# Mutating a minibinder against an ArsR-type helix-turn-helix protein

The starting design was a 78-residue, three-helix minibinder, modelled against an HTH arsR-type domain-containing protein from Candidatus Nomurabacteria. All structures and outcomes here were computed, and none was measured.

Target sequence: MYMIKNKKKDYIAILAKRLYLVGDAHRIKIICCIMKHKKVCVSDIVKDLGSNIAIVSHHLQVLAKEGILVSDREGKKISYKLNKNNFTTDLKRLICKYK

Starting binder: SIKFKLSKKERKDLRSDFKAVIKLIRKLIKENGAYEGGETVESLESAFESAAEEGNENALAFFFQALALASQLLAKKS

The two are predicted to dock like this:
């Protein structure tokens, strides 16, 4: 079957989509905040960035849908942390190289 | 809170890596015979240089956009 020939192309396409999503100033700020504090609730991210809660929430949901972040519900608060996968491992290395 | 001012060394390292990615992008565009990437690459270079001069988070954002473009072009080749 041709699936083996297409796995490398699919991997690179997924990588491109994830890099595209990270390539945003708000999302980079959010990711850096999460890296610094390990796990951060939405309200703390909003305070730290001085941004709109709806905008921050949207960015968090986009990043979580694509497997970059993982959400955790703690009563009435939703918190986010960096997911554990090969992409996020490399993402942390790249950000740390230049930060 | 979060430090986003890049040092002189960090900006230099980021510029070097960004230039390498742009060189790859231009090679891939040429190999694919496509003209559609030229304006996007030029806009990205201009935006990156402005942000890198100020040392702000947009420089890193544009670097990731360059990586995304390179990856998209590589996906088309395979």

The binder's third helix lay along target residues I12 to K29, with binder F64 settled among the target's L19, V22, I28, L91, L94 and I95. The first helix gathered around target Y98, while the N-terminal loop reached target C32, C33 and D48. Each design below was compared with the parent sequence, meaning the best one up to that point.

## 1. L14I + F64L + S71D

Per the model, L14I + F64L + S71D sent binding sharply downward, leaving no reliable pose. In the parent, binder L14 rested on target Y98, F64 occupied the hydrophobic pocket, and S71 lay against target A16. A smaller side chain in the pocket and a charge beside nonpolar A16 could both have been costly.

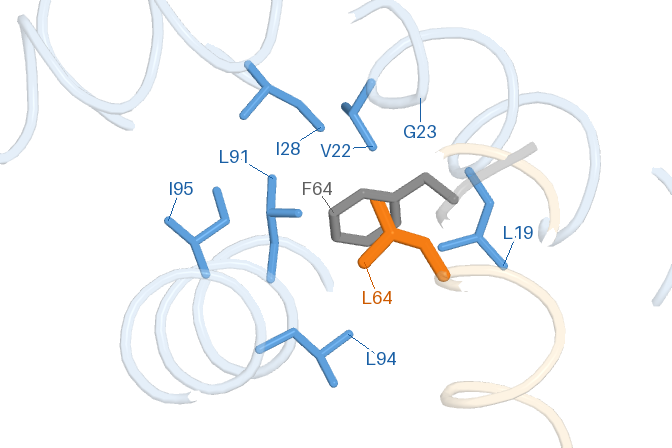
F64L among target L19, V22, I28, L91, L94 and I95, with the old side chain gray, the new one orange and target residues blue. The close-ups each come from a single predicted structure, whose polar contacts are dashed; the description keeps to bonds found in a majority of the models.

## 2. A61I + F64R + S71V

Placed in the parent sequence, A61I + F64R + S71V shifted predicted binding very unfavorably. The complex could not be modelled with confidence. Arginine brought a charge to a position surrounded by hydrocarbon, and isoleucine may have crowded the spot where binder A61 met target G23 and D24.

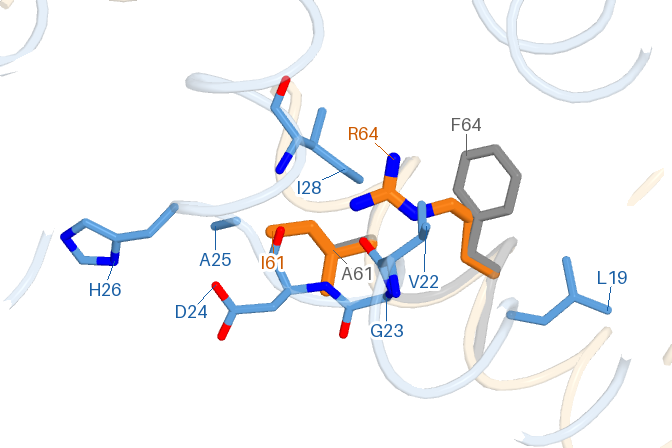
F64R and A61I overlaid on the parent's pose, near target L19, V22, G23, D24 and I28.

## 3. L14K + A68L + L74I

Our calculations indicated that L14K + A68L + L74I strongly disfavored complex formation, and no dependable pose emerged. Binder L74 had only grazed target I12, so the other mutations were likelier causes. Lysine replaced a hydrophobic neighbor of target Y98, and leucine needed more room than A68 against target L19 and Y20.

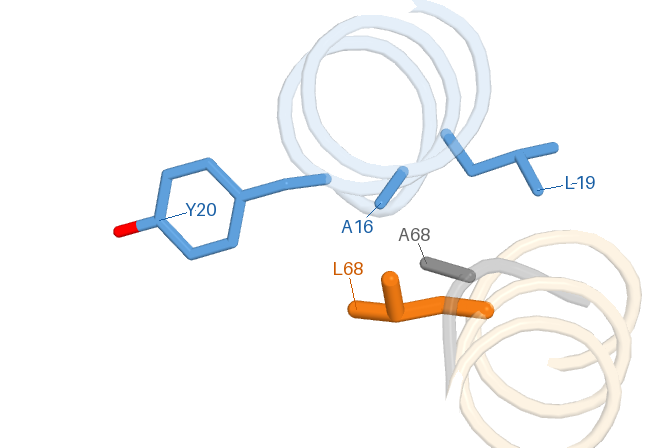
A68L beside target A16, L19 and Y20.

## 4. I2Q + L14M + F64Y

For I2Q + L14M + F64Y, the computed result was a large loss in binding. The binder's placement became uncertain. Glutamine made the contact with target C32, C33 and D48 more polar, and methionine put a more flexible chain by target Y98. Tyrosine kept the ring at position 64, but its hydroxyl may have lacked a partner in the pocket.

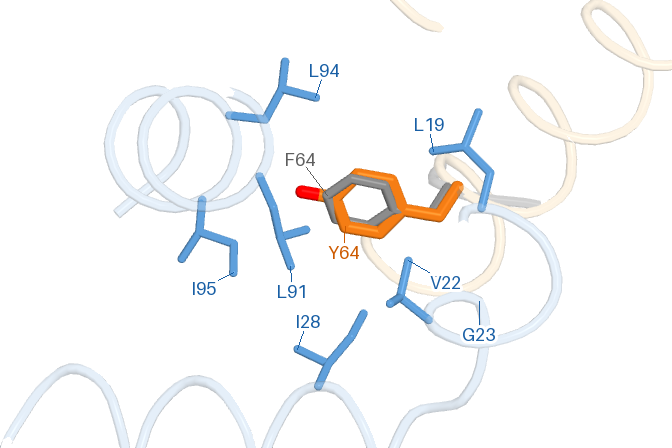
F64Y among target L19, V22, I28, L91, L94 and I95.

## 5. Y35E + S71A + Q72E

The predicted verdict on Y35E + S71A + Q72E was neutral for binding. Binder position 35 had no lasting target contact in either form. A71 lay on target A16 as serine had, and position 72 still only brushed it, suggesting that the serine hydroxyl contributed little.

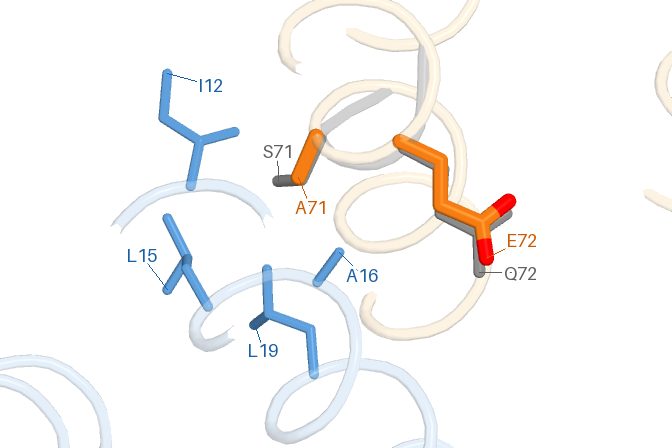
S71A and Q72E near target I12, L15, A16 and L19.

## 6. A20V + N32V + A68S

Modelled with the target, A20V + N32V + A68S appeared to be a stronger binder. Binder S68 kept alanine's packing against target L19 and Y20 and added a hydrogen bond to the backbone of target A16. Serine is small enough to offer a hydroxyl with little crowding. That bond is a plausible explanation, although the valines, neither in steady contact with the target, could have helped indirectly. All three mutations were carried forward into the new parent sequence.

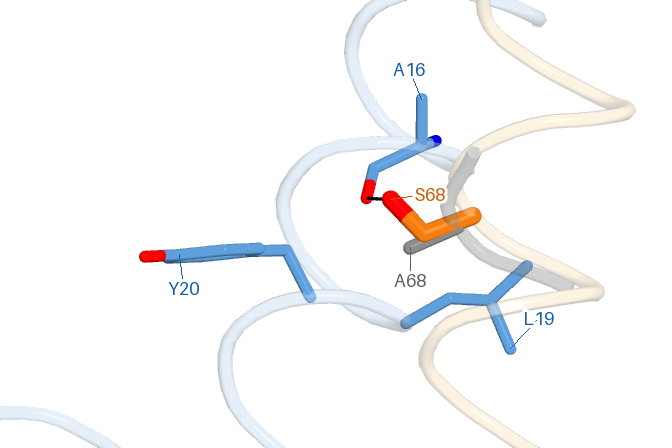
A68S beside target A16, L19 and Y20.

## 7. L6K + E10N + S78G

After L6K + E10N + S78G, modelled binding stayed about level. Binder position 10 lost its packing on target Y98 and K99, and the faint contacts of positions 6 and 78 disappeared. Other changes may have compensated: binder N56 gained a hydrogen bond to the target Y98 backbone, and E57 formed a salt bridge with target K99.

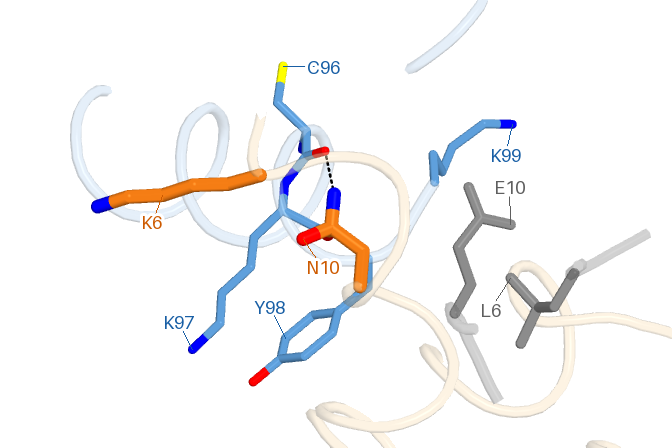
E10N and L6K near target K97, Y98 and K99.

## 8. D17E + A61T + F64I

Introducing D17E + A61T + F64I shifted predicted binding heavily for the worse. Binder E17 preserved the salt bridge to target K97 and the hydrogen bond to Y98, and T61 still met target G23 and D24. I64, however, no longer touched target L91 or I95, suggesting that it could not reach as far as phenylalanine. Binder E57 and L60 also lost packing around target A25 to K29, though L60 picked up L94 and I95.

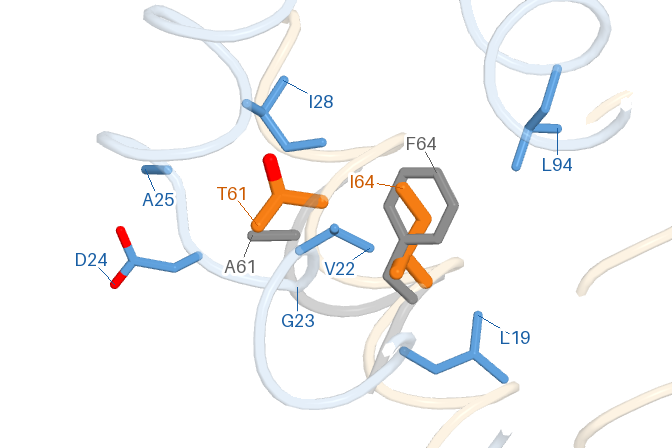
F64I and A61T near target L19, V22, G23, D24, I28 and L94.

## 9. D13L + Q72M + L74R

The calculations found D13L + Q72M + L74R roughly neutral toward complex formation. Binder L13 added target K97 to its Y98 contact, and M72 settled onto target A16. R74, meanwhile, placed a positive charge near target K8, and that repulsion may have offset the extra packing.

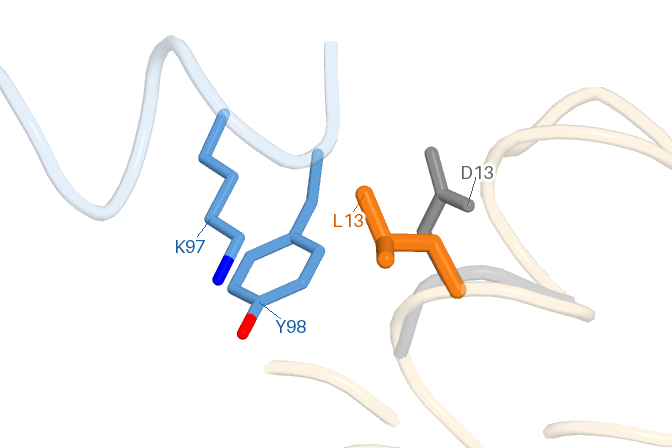
D13L beside target K97 and Y98.

## 10. E10T + Q72R + A75I

Predicted binding for E10T + Q72R + A75I was on a par with the parent sequence. Binder I75 extended alanine's contact with target I12 to A13, while R72 merely skimmed target A16 and Y20. T10 kept target Y98 but lost K99, and binder F64 lost target L19, so gains and losses may have balanced.

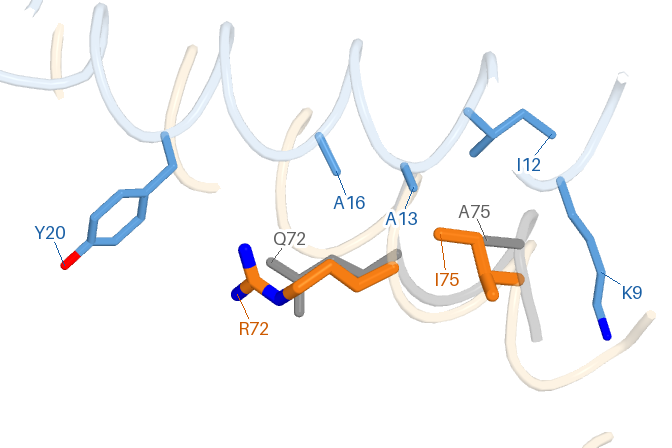
A75I and Q72R near target K9, I12, A13, A16 and Y20.

## 11. L6M + E10D + L14E

L6M + E10D + L14E was predicted to be strongly destabilizing for binding. The pose shifted, and binder E14 left target Y98 for a salt bridge with R93. Positions 6 and 10 lost their hold on the target, and binder D17 lost its hydrogen bond to Y98. The new ion pair seems to have been a poor trade for the cluster around that ring.

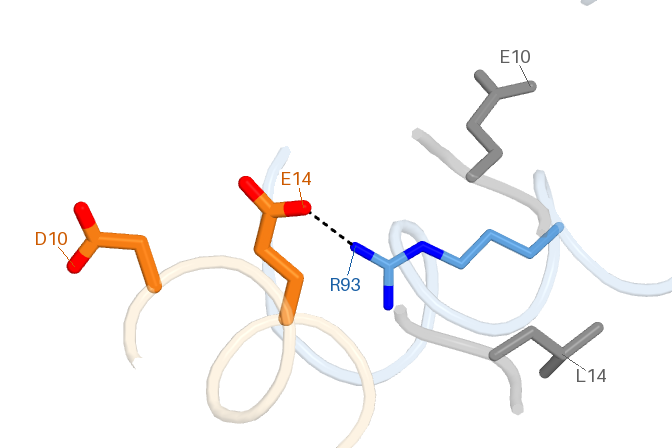
L14E and E10D with target R93, the parent and variant binders superimposed.

## 12. L14F + F64N + Q65G

In the modelled complex, L14F + F64N + Q65G looked a much weaker binder. It took a different pose, in which neither F14 nor N64 held steady target contacts. Binder Q65's hydrogen bonds to the backbone of target Y20 and G23 were gone too. Small, polar asparagine probably suited the pocket poorly, and glycine can loosen a helix.

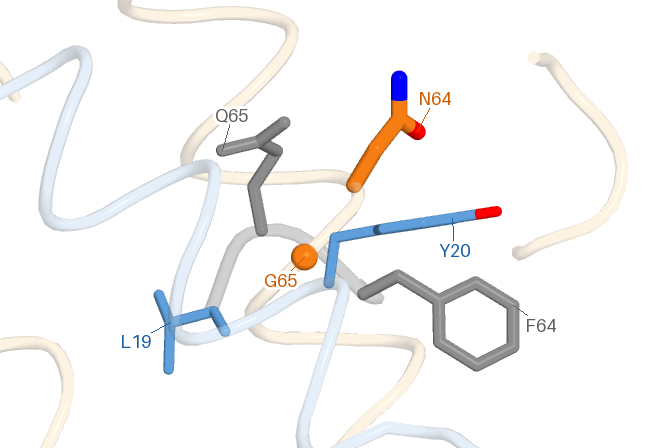
F64N and Q65G near target L19 and Y20, the parent and variant binders superimposed.

## 13. D13E + E57D + A75L

According to the model, D13E + E57D + A75L moved binding neither up nor down. The longer binder E13 formed a salt bridge with target K97, and L75 spread from target I12 to K9 and A13. D57 gave up packing on target A25 and K29 and switched its salt bridge from K29 to K99. Nearby lysines apparently offered these acids alternative partners.

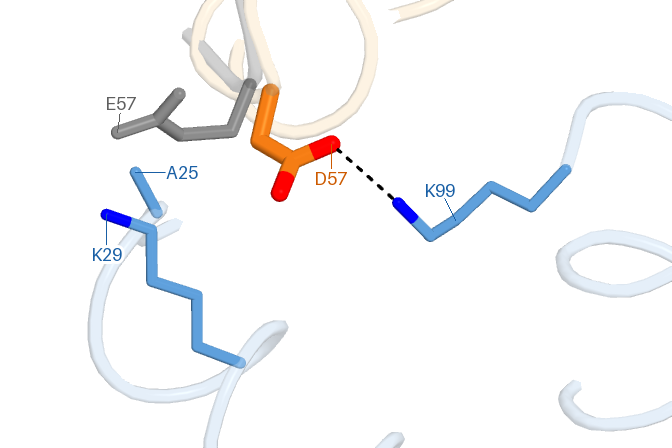
E57D with target A25, K29 and K99.

## 14. L14M + L60N + Q65W

Added to the parent sequence, L14M + L60N + Q65W shifted computed binding steeply downward. No trustworthy pose remained. Asparagine removed a hydrophobic contact with target I28 and Y98, while bulky tryptophan replaced a glutamine bonded to the target backbone. Either could have been responsible, as could the methionine beside Y98.

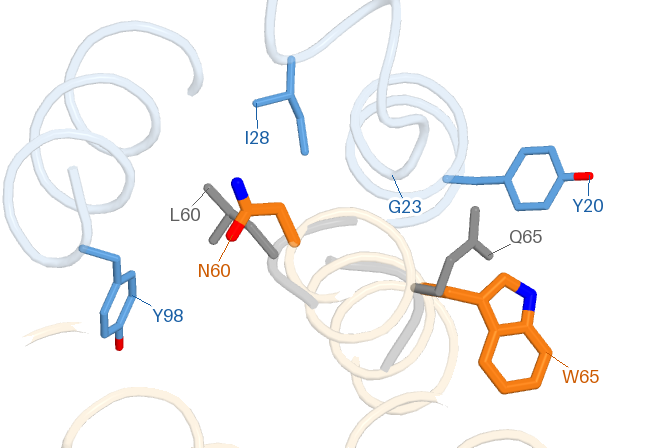
L60N and Q65W overlaid on the parent's pose, near target Y20, G23, I28 and Y98.

## 15. K5R + A51G + N56D

Our calculations put K5R + A51G + N56D at about neutral for complex formation. None of these binder positions, two in loops and one in the second helix, touched the target consistently before or after, which fits the lack of change.

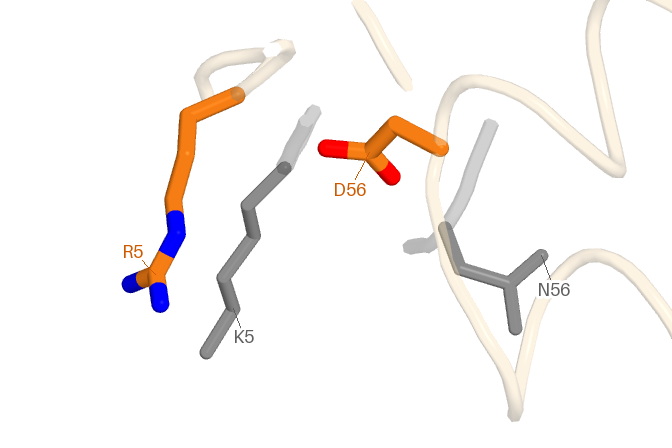
K5R and N56D, with no target residue close enough to draw.

## 16. F4Y + E10N + F63A

The predicted result for F4Y + E10N + F63A was a major loss in binding. The pose moved, and all three positions lost steady contact: binder F4 had touched target C32 and K99, E10 had met Y98 and K99, and F63 had rested on Y98. E10N had been tolerated in design 7, pointing toward the aromatic changes. Alanine in particular removed a ring that plausibly helped seat target Y98.

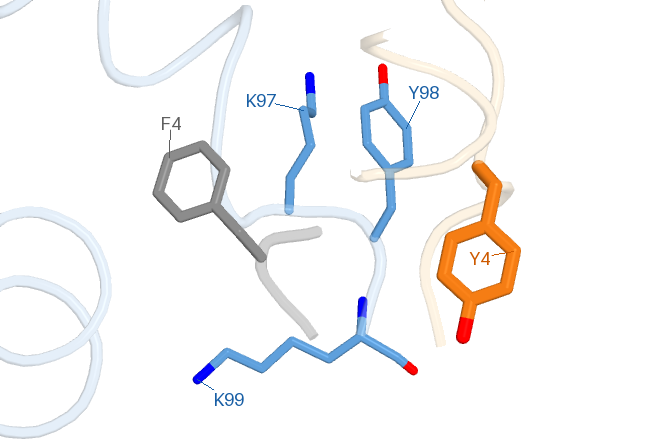
F4Y near target K97, Y98 and K99, the parent and variant binders superimposed.

## 17. A51G + S71L + A75H

The model judged A51G + S71L + A75H stabilizing for binding. Where binder S71 had touched only target A16, leucine covered I12, L15 and A16, a nonpolar patch suited to it. H75 traded alanine's contact with target I12 for packing on K9 and A13 and a hydrogen bond to the K9 backbone. Binder I2 also gained a backbone hydrogen bond to target D48, while L60 lost target Y98 and L67 lost target L19.

Binder G51 had no steady target contact and had appeared in neutral design 15, so L71 and H75 were the likelier contributors, though neither was tested alone. This variant became the parent sequence.

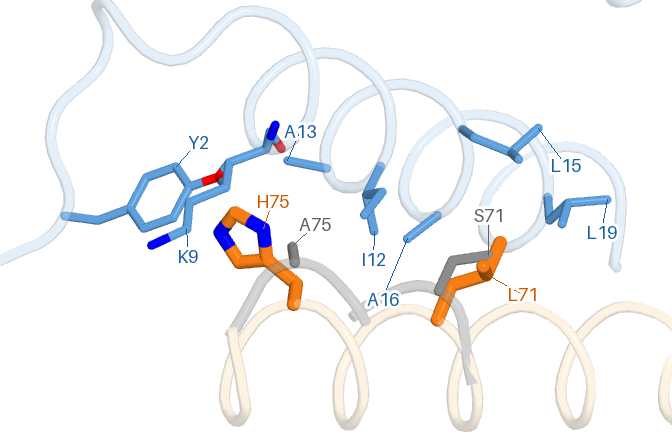
S71L and A75H near target K9, I12, A13, L15 and A16.

## 18. I2N + D13E + H75A

Modelled in complex, I2N + D13E + H75A seemed a weaker binder. Binder N2 lost isoleucine's packing on target C33 and D48, along with the backbone hydrogen bond. A75 could not make histidine's hydrogen bond and only grazed target K9 and I12. E13 again paired with target K97, but that apparently did not cover the losses at both ends of the binder.

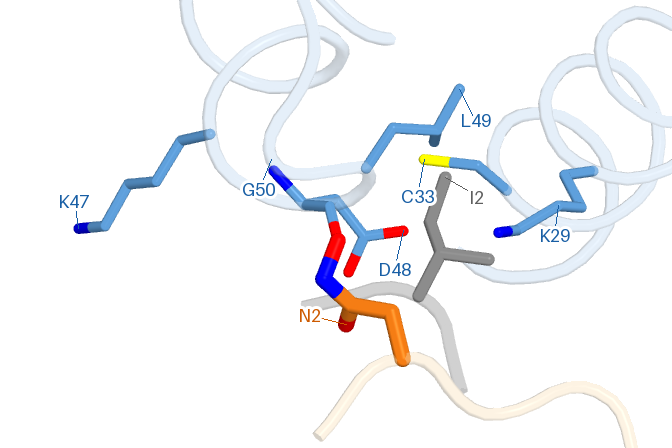
I2N near target K29, C33, D48 and L49.

## 19. D17G + L60E + S78E

Per the model, binding fell steeply after D17G + L60E + S78E, with no convincing pose. Glycine removed the binder side chain that had formed a salt bridge with target K97 and a hydrogen bond with Y98. E60 put a charge where leucine had met hydrophobic target I28. Both seem likelier causes than the change at S78, which had hardly touched target K9.

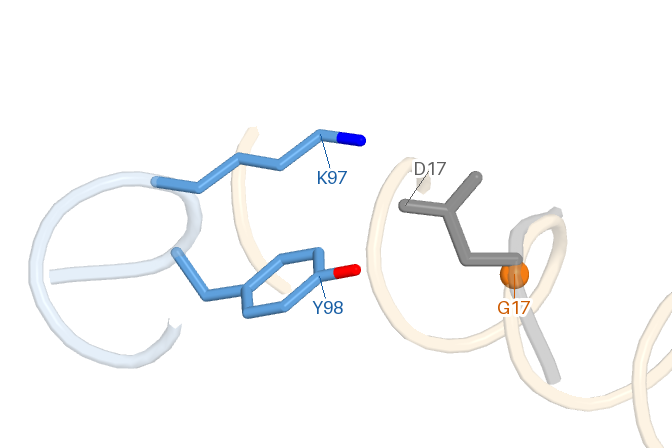
D17G overlaid on the parent's pose, beside target K97 and Y98.

## The final design and what this target favors

Design 17 was the best overall, carrying A20V + N32V + A51G + A68S + S71L + A75H. It had a confidently modelled interface and was predicted to bind far better than the start.

Final binder: SIKFKLSKKERKDLRSDFKVVIKLIRKLIKEVGAYEGGETVESLESAFESGAEEGNENALAFFFQALSLALQLLHKKS

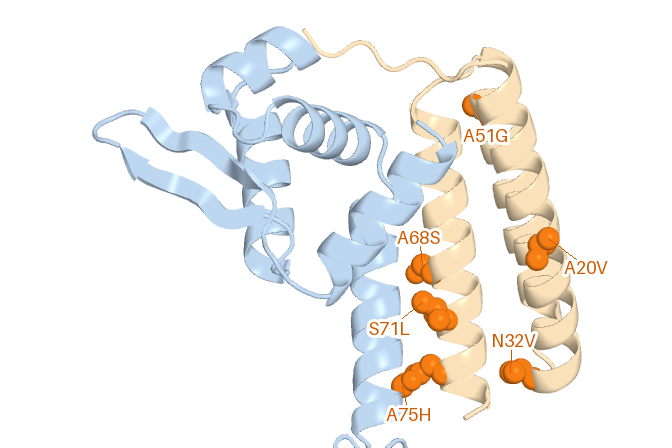
The final complex, with the target pale blue, the binder pale orange and side chains that differ from the start as orange spheres.

The predictions favor phenylalanine at binder position 64, in the pocket formed by target V22, I28, L91, L94 and I95, with hydrophobic L60 nearby on target I28. They also favor keeping binder L14, F63 and acidic D17 around target Y98 and K97. Every design that altered one of these positions suffered a large predicted loss, although always alongside other mutations.

Along the third helix, the models favor small side chains at binder 61 and 68, with serine at 68 bonding to the target A16 backbone, and Q65 bonding to the backbone of Y20 and G23. Farther on, they favor leucine at 71 over target I12, L15 and A16, together with histidine at 75 by target K9. In the N-terminal loop, they support keeping hydrophobic I2 and F4.

Binder positions 10, 13, 57 and 72 looked more forgiving, but added salt bridges came with no predicted gain. The predictions argue against charged or polar replacements for the hydrophobic anchors, bulk where the third helix runs close to the target, and any loosening of the cluster around target Y98.